Target, the minor capsid protein from Hominifimenecus microfluidus (possibly just one domain of it): MRANSRIRINNGRLRQLTQASIRALEQTAEALHTEEVQAQVMPFDTGNLQNDSTFVDTEQSSKGTVSLVNATPYARRLYYHPEYEFQKDENPNAGAAWHEPWMAGGKKQKFAKNAFKEFYRREAGV

Starting binder, a 122-residue nanobody (VHH): QVQLQESGGGLVQAGGSLRLSCAASGNTSRIKFMGWYRQAPGKERELVAGIYSGGLTKYADSVKGRFTISRDNAKNTVYLQMNSLKPEDTAVYYCAVIRRSERYSPDPYGYWGQGTQVTVSS

This is the structural model for those sequences.
């Protein structure tokens, strides 16, 4: 089992991978990264999780998958323990499950699809 | 690594308009987001408007319909057109730039300008 937390972003609607779709997918993941940072939802403490260990992994983008990764040993523990007391000095909205607002059922669940649509239109020239 | 030059602030009467500019220089490759925050005395800094390099925009609810953000990618410059200004818009406005994340990148924090004062009088 991995010691980190990861959200995979897939272009499940497009069967053919074009350069425009790959670039749009990567831009979508980068936008999600920025949206989470700006929402101040991640546990902060020293900043290691948010600033040093959270990034977009494009290794599988040519296969239609891009991931937003929290690559620290403790990310999984914090993610699944909403009963923990989180410091709110730097991130007033810090808590567990910091990806959940953007996932299915979350308050911001349409962001990624809407962002991809806009980025794809620009990349594809439509 | 990135230097930001803000301009366009000033004193304006309620109902008036201002246009802010922010030009980025230095290591401007991989910029993914440019935007504006503001901070009024005694209040927390808040995002006002932002634009992703791919064209997606976002606005604070308090400014939707009155402010418009735009970007000249060739000049690495972002503009904020502020119309129908209210006394509540009085603040220091800060330009911010965020570069694409990457593993082992030294700093995923944004870069910030020095701020430009906007004052809206009654």
């Amino acid at each position: 089992m991995r010691a980190n937390s990861r959200i995979r972003i897939n272009n499940g609607r497009l069967r053919q991978l074009t350069q425009a779709s790959i670039r749009a997918l990567e831009q979508t993941a980068e936008a999600l990264h920025t949206e989470e940072v700006q929402a101040q939802v991640m546990p902060f403490d020293t900043g290691n999780l948010q600033n040093d260990s959270t990034f977009v992994d494009t290794e599988q983008s040519s296969k239609g998958t891009v991931s937003l990764v929290n690559a620290t040993p403790y990310a999984r523990r914090l993610y699944y323990h909403p009963e923990y007391e989180f410091q709110k000095d730097e991130n007033p909205n810090a808590g567990a499950a910091w990806h959940e607002p953007w996932m299915a059922g979350g308050k911001k669940q349409k962001f990624a699809k809407n962002a991809f649509k806009e980025f794809y239109r620009r990349e594809a020239g439509v | 690594q990135v230097q930001l030059q803000e301009s366009g602030g000033g004193l304006v009467q309620a109902g008036g308009s201002l246009r802010l500019s922010c030009a980025a220089s230095g290591n401007t490759s991989r910029i993914k987001f440019m935007g504006w925050y503001r901070q009024a005395p005694g209040k927390e800094r808040e995002l006002v408007a932002g634009i992703y390099s791919g064209g997606l925009t976002k606005y604070a609810d308090s400014v939707k319909g009155r402010f418009t953000i735009s970007r000249d990618n060739a000049k690495n410059t972002v503009y904020l057109q502020m119309n129908s200004l209210k006394p509540e818009d009085t603040a220091v406005y800060y330009c911010a730039v965020i570069r694409r994340s990457e593993r082992y990148s030294p700093d995923p924090y944004g870069y910030w300008g020095q701020g430009t004062q906007v004052t809206v009088s009654s």

The site is mostly helical. One target helix presents E30, A31, H33, T34, E35 and Q38, another presents F111, A115 and F119, and a nearby strand adds F55 and V56. The binder's CDR1 and CDR2 sit against the first helix, with CDR2 also reaching the second, while CDR3 runs from target E30 to the strand.

Residues are numbered sequentially along each chain, without an antibody numbering scheme. Nothing here comes from a binding measurement: structures and outcomes alike are computed.

## Round 1: Y52S/R103Y

Scoring Y52S/R103Y against the starting design gives a large predicted loss. Binder Y52, in CDR2, packs against target A31, T34 and F119 and hydrogen bonds to E35 and the backbone of A31. Binder R103, in CDR3, lies against target F55.

The variant has no reliable pose, so its contacts can't be read. Serine keeps a hydroxyl but lacks the ring and reach to bridge the helices, a plausible cost, although either mutation could be responsible. The starting design remains the running best.

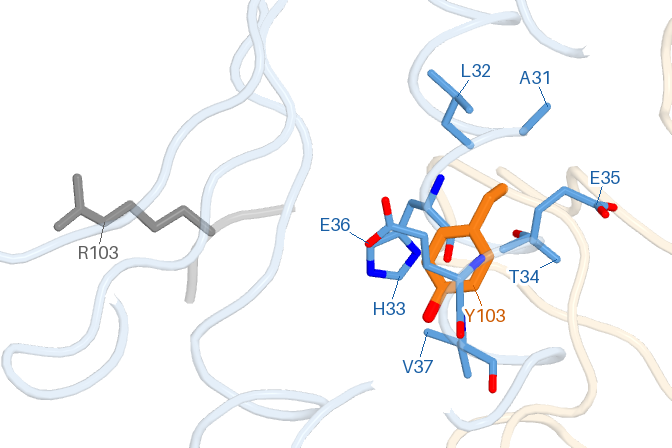
R103Y, with the variant laid onto the earlier pose near target A31 through V37; the old side chain is gray, the new one orange and target residues blue. The close-ups each come from a single predicted structure, whose polar contacts are dashed; only those that persist from model to model count as bonds in the text.

## Round 2: R100H

In silico, R100H should lower affinity for the target sharply. Binder R100, in CDR3, packs against target E30, and with histidine there the nanobody finds no convincing placement. Histidine is shorter, stiffer and mostly neutral, so it may be a poor substitute for a long, positive side chain beside a glutamate. R100 stays.

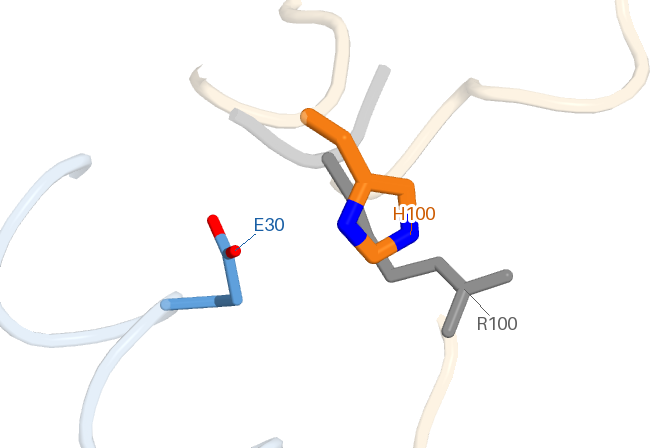
R100H beside target E30.

## Round 3: G55W/S101G

Checked in silico, G55W/S101G looks like a major downgrade. Binder G55, in CDR2, only grazes target E118, F119 and R122. Binder S101, in CDR3, hydrogen bonds to target E30 and the backbone of V56, and packs against H33 and F55.

No trustworthy complex emerges. Tryptophan might be too bulky, or glycine might loosen CDR3 while removing the serine hydroxyl, and this round can't separate the two. Neither is kept.

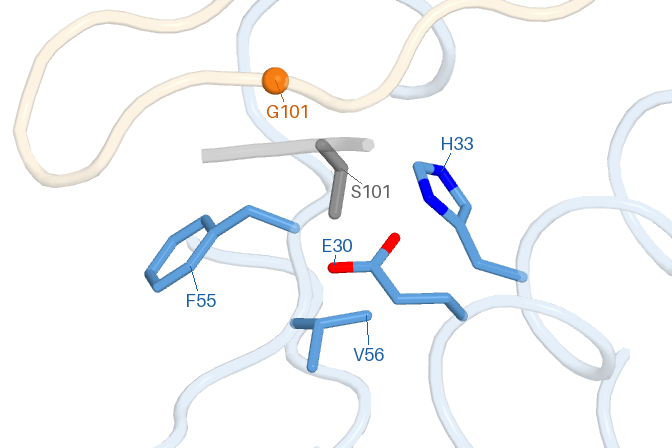
S101G with target E30, H33, F55 and V56.

## Round 4: G54S

Where G54S is made, predicted affinity falls steeply. Binder G54 is at the edge of contact with target Q27, E118, F119 and R122, and the serine variant has no dependable pose. Such faint contacts don't explain the result. The CDR2 turn may need a backbone shape that glycine adopts easily, or it may have no room for a side chain here. G54 stays.

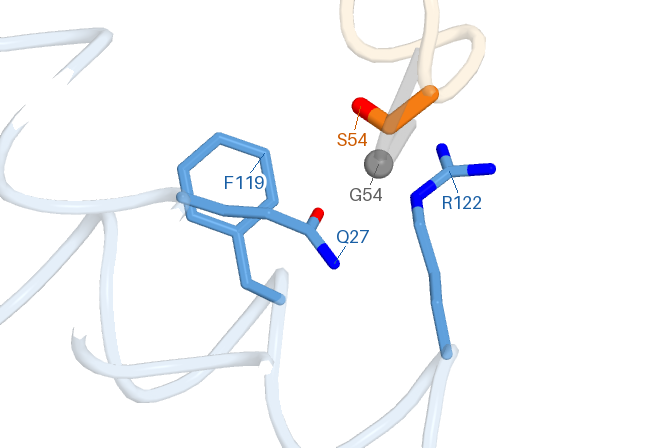
G54S near target Q27, F119 and R122.

## Round 5: F33N

For F33N, the computed verdict is a large loss. Binder F33, in CDR1, packs against target T34 and Q38, and with asparagine the binding mode becomes uncertain. A small polar amide probably can't cover that helix surface as the ring does, and the ring may also support the neighboring binder loops. The mutation is dropped.

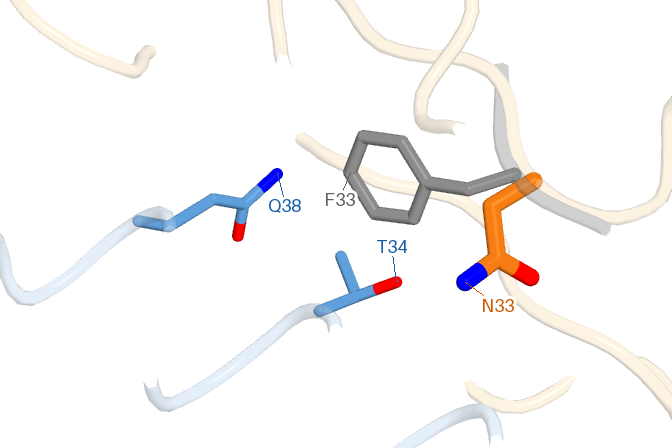
F33N, with the variant laid onto the earlier pose beside target T34 and Q38.

## Round 6: G55S/R103K

G55S/R103K is expected to lower affinity substantially. The glycine barely reaches target E118, F119 and R122, the arginine rests on target F55, and the double mutant can't be placed with confidence.

Lysine keeps the charge but lacks arginine's flat guanidinium group, which can lie against an aromatic ring. Serine adds a polar group close to target F119. Either could matter, and the starting design is still the running best.

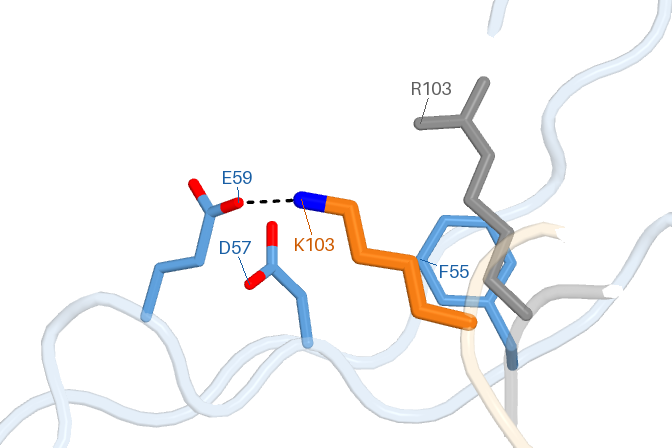
R103K with target F55, D57 and E59.

## Round 7: R103L

R103L on its own looks like a severe downgrade in silico. Leucine is a reasonable partner for target F55 on paper, yet the variant has no credible pose. This suggests binder R103 supplies more than hydrophobic contact, perhaps through its length or charge, so it is retained.

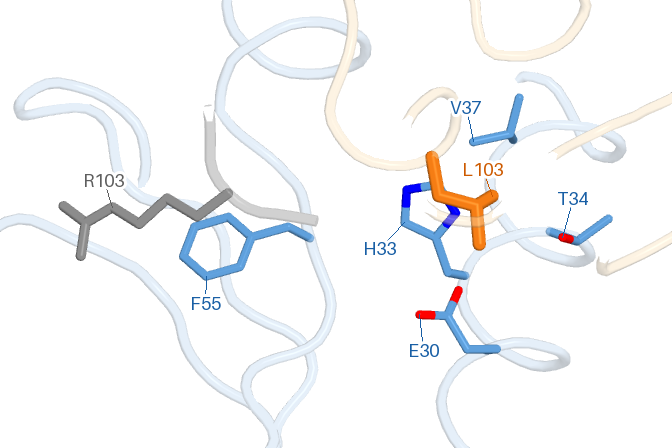
R103L, with the variant laid onto the earlier pose near target E30, H33, T34, V37 and F55.

## Round 8: S53Y/Y109F

With S53Y/Y109F, modelled affinity climbs. In CDR2, binder S53 only brushes target R122, and Y53 likewise only brushes Q27. In CDR3, binder Y109 is barely in touch with target Q50 and N51, whereas F109 packs against T34 and V37.

Removing the hydroxyl may let the ring settle on those methyl-bearing side chains, but neither mutation is tested alone, so the credit belongs to the pair. The gain comes even though binder F33 loses its packing on target Q38 and binder S101 loses its hydrogen bonds to target E30. Both mutations go into the new running best.

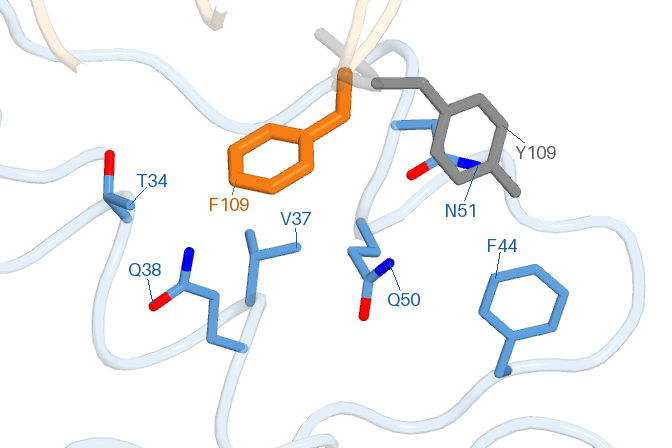
Y109F with target T34, V37, Q38, F44, Q50 and N51.

## Round 9: R103Y

Scored against the new running best, R103Y is a predicted loss. In this background, binder R103 packs against target F55 and also forms salt bridges with D57 and E59. Tyrosine keeps the packing and gives up the salt bridges.

Lost charge pairing is the likely cost, which also fits the leucine result. Lysine appears only alongside G55S, so whether charge alone would suffice is unresolved. R103 stays.

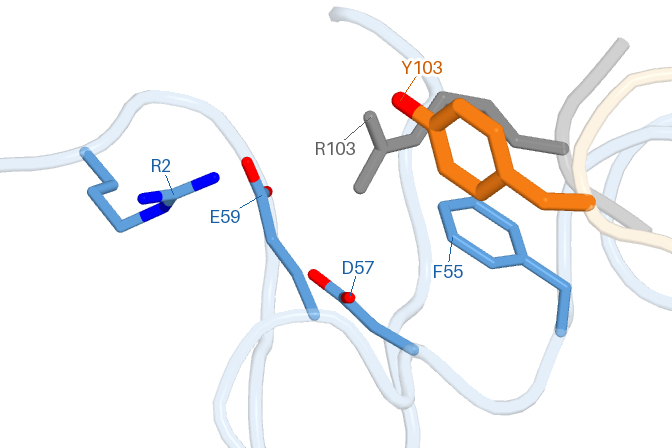
R103Y with target R2, F55, D57 and E59.

## Round 10: G55L

In silico, G55L should raise affinity for the target. Where binder G55 hardly makes contact, L55 packs against target E118, F119 and R122. Leucine suits a surface made of an aromatic ring and the aliphatic stems of charged residues. Binder Y52 also gains packing on target E35, and binder Y53 on Q27 and E30, as though the whole loop seats more snugly.

So glycine is not required here. The earlier tryptophan and serine may have had the wrong size or polarity, or may have suffered from their partner mutations. L55 joins the running best.

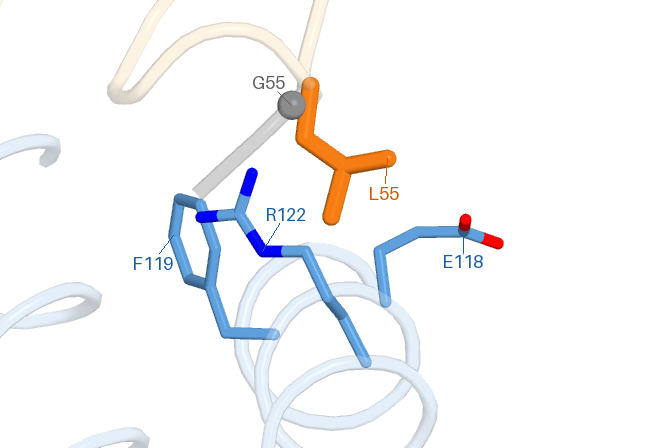
G55L with target E118, F119 and R122.

## Round 11: Y52D/G54L

Checking Y52D/G54L in silico points to a large downgrade. Binder Y52 now packs against target A31, T34, E35 and F119 and hydrogen bonds to E35, while binder G54 just skims target R122. The variant yields no reliable complex.

Aspartate removes the ring and would bring negative charge near target E35. Leucine replaces a glycine where even serine is poorly tolerated. Either could be enough, and both are discarded.

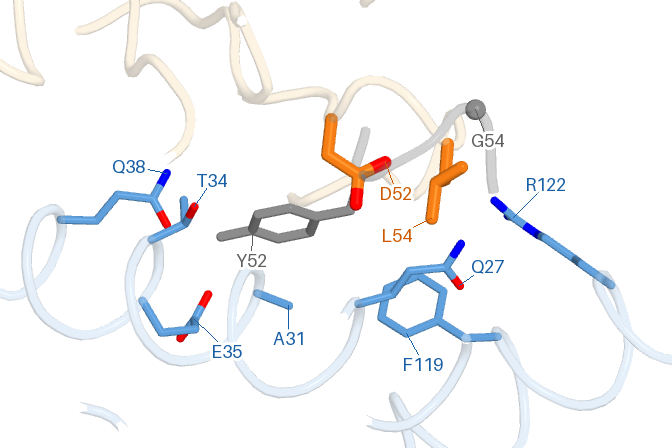
Y52D/G54L with target Q27, A31, T34, E35, Q38, F119 and R122.

## Round 12: Y52W

Where Y52W is made, computed affinity drops heavily, and the pose is no longer well defined. Tryptophan is still aromatic, but it is wider and has no hydroxyl to offer target E35. The space between target A31, T34 and F119 seems to suit tyrosine's particular shape and polar tip, which is consistent with the serine and aspartate variants too. Y52 stays.

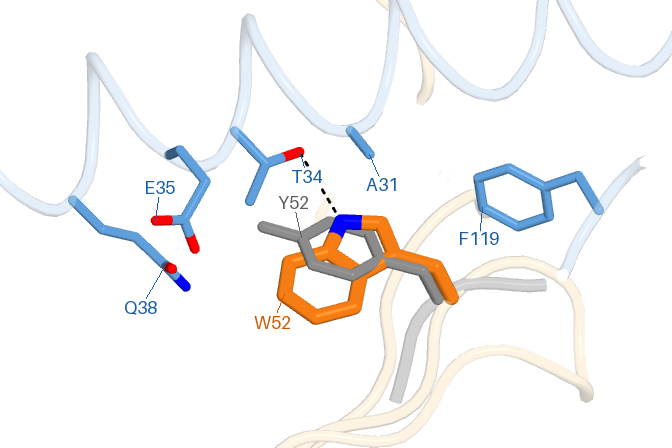
Y52W with target A31, T34, E35, Q38 and F119.

## Round 13: S101A

The predicted verdict on S101A is neutral. In the running best, binder S101 no longer makes its original hydrogen bonds and only grazes target H33, T54, F55 and V56. Alanine makes similarly faint contact with H33, T54 and F55.

The hydroxyl appears dispensable in this background, though that needn't hold for the starting design, where it was engaged. The running best keeps S101.

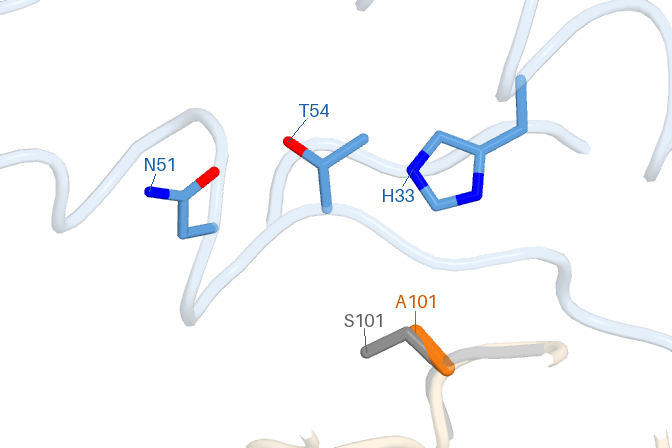
S101A near target H33, N51 and T54.

## Round 14: F109N

F109N is not expected to alter affinity appreciably. Binder F109 packs against target V37, whereas N109 has no consistent target contact. Binder Y52 also loses its packing on target F119.

The contacts don't explain why this costs so little. The ring at binder 109 seems to be a minor contributor by now, which cautions against assigning it the gain in round 8. F109 is kept.

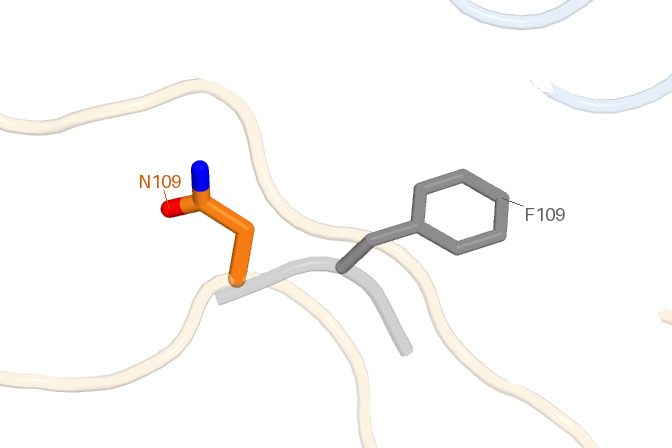
F109N, with the old binder laid onto the new pose and no target residue close enough to be drawn.

## Round 15: K32I

Checked in silico, K32I looks like a downgrade. Binder K32, in CDR1, packs against target E30, forms a salt bridge with it, and hydrogen bonds to its backbone and to H33 and T34. Isoleucine retains only the packing on E30, and binder F109 also loses contact with target V37.

The lysine's charged tip probably anchors CDR1 to this polar patch, which a hydrocarbon side chain can't do. K32 stays.

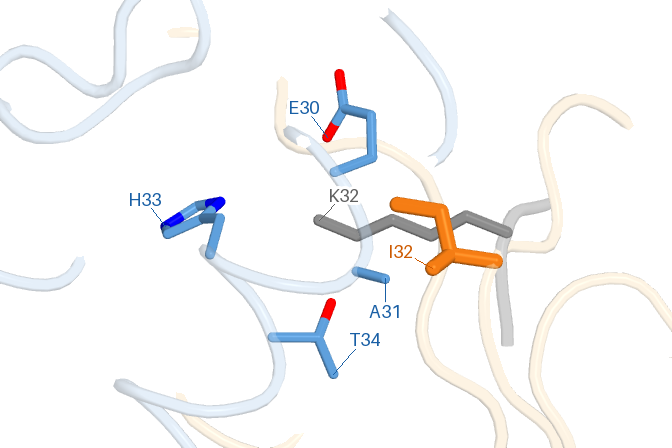
K32I with target E30, A31, H33 and T34.

## The resulting design

The overall best carries S53Y/G55L/Y109F and is predicted to bind far better than the start, with a confidently modelled interface.

Its sequence: QVQLQESGGGLVQAGGSLRLSCAASGNTSRIKFMGWYRQAPGKERELVAGIYYGLLTKYADSVKGRFTISRDNAKNTVYLQMNSLKPEDTAVYYCAVIRRSERYSPDPFGYWGQGTQVTVSS

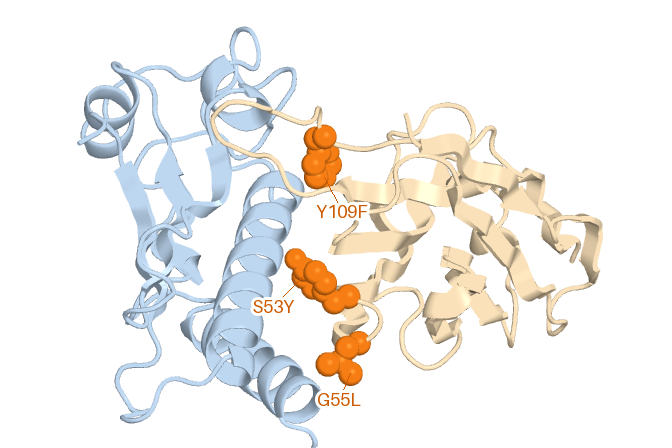
The whole final complex, with the target pale blue, the binder pale orange and the side chains that differ from the start as orange spheres.

## What this target wants

The predictions favor positive, hydrogen-bonding side chains along the target's acidic helix face. Binder K32 pairs with target E30, and binder R100 packs against the same residue. Binder K58 pairs with target E35 and, like framework Y37, hydrogen bonds to target Q38, though neither K58 nor Y37 is tested by mutation. Arginine is also preferred at binder 103, against target F55, although in the final model it lies near the like charge of target R2 and the salt bridges to D57 and E59 are not seen.

Around target F119, the models favor close aromatic and aliphatic packing from CDR2. That means tyrosine at binder 52, with its hydroxyl on target E35, and leucine at 55, with glycine kept at 54. Binder Y53 adds packing on target Q27, E30 and F119, and the untested binder L56 covers target F111, A115 and F119. Binder positions 101 and 109 look more forgiving.

The changes to avoid, going by the predictions, are removing the charge at binder 32 or 103, putting histidine at 100, replacing Y52 even with another aromatic, adding a side chain at 54, and trading the F33 ring for a small polar residue.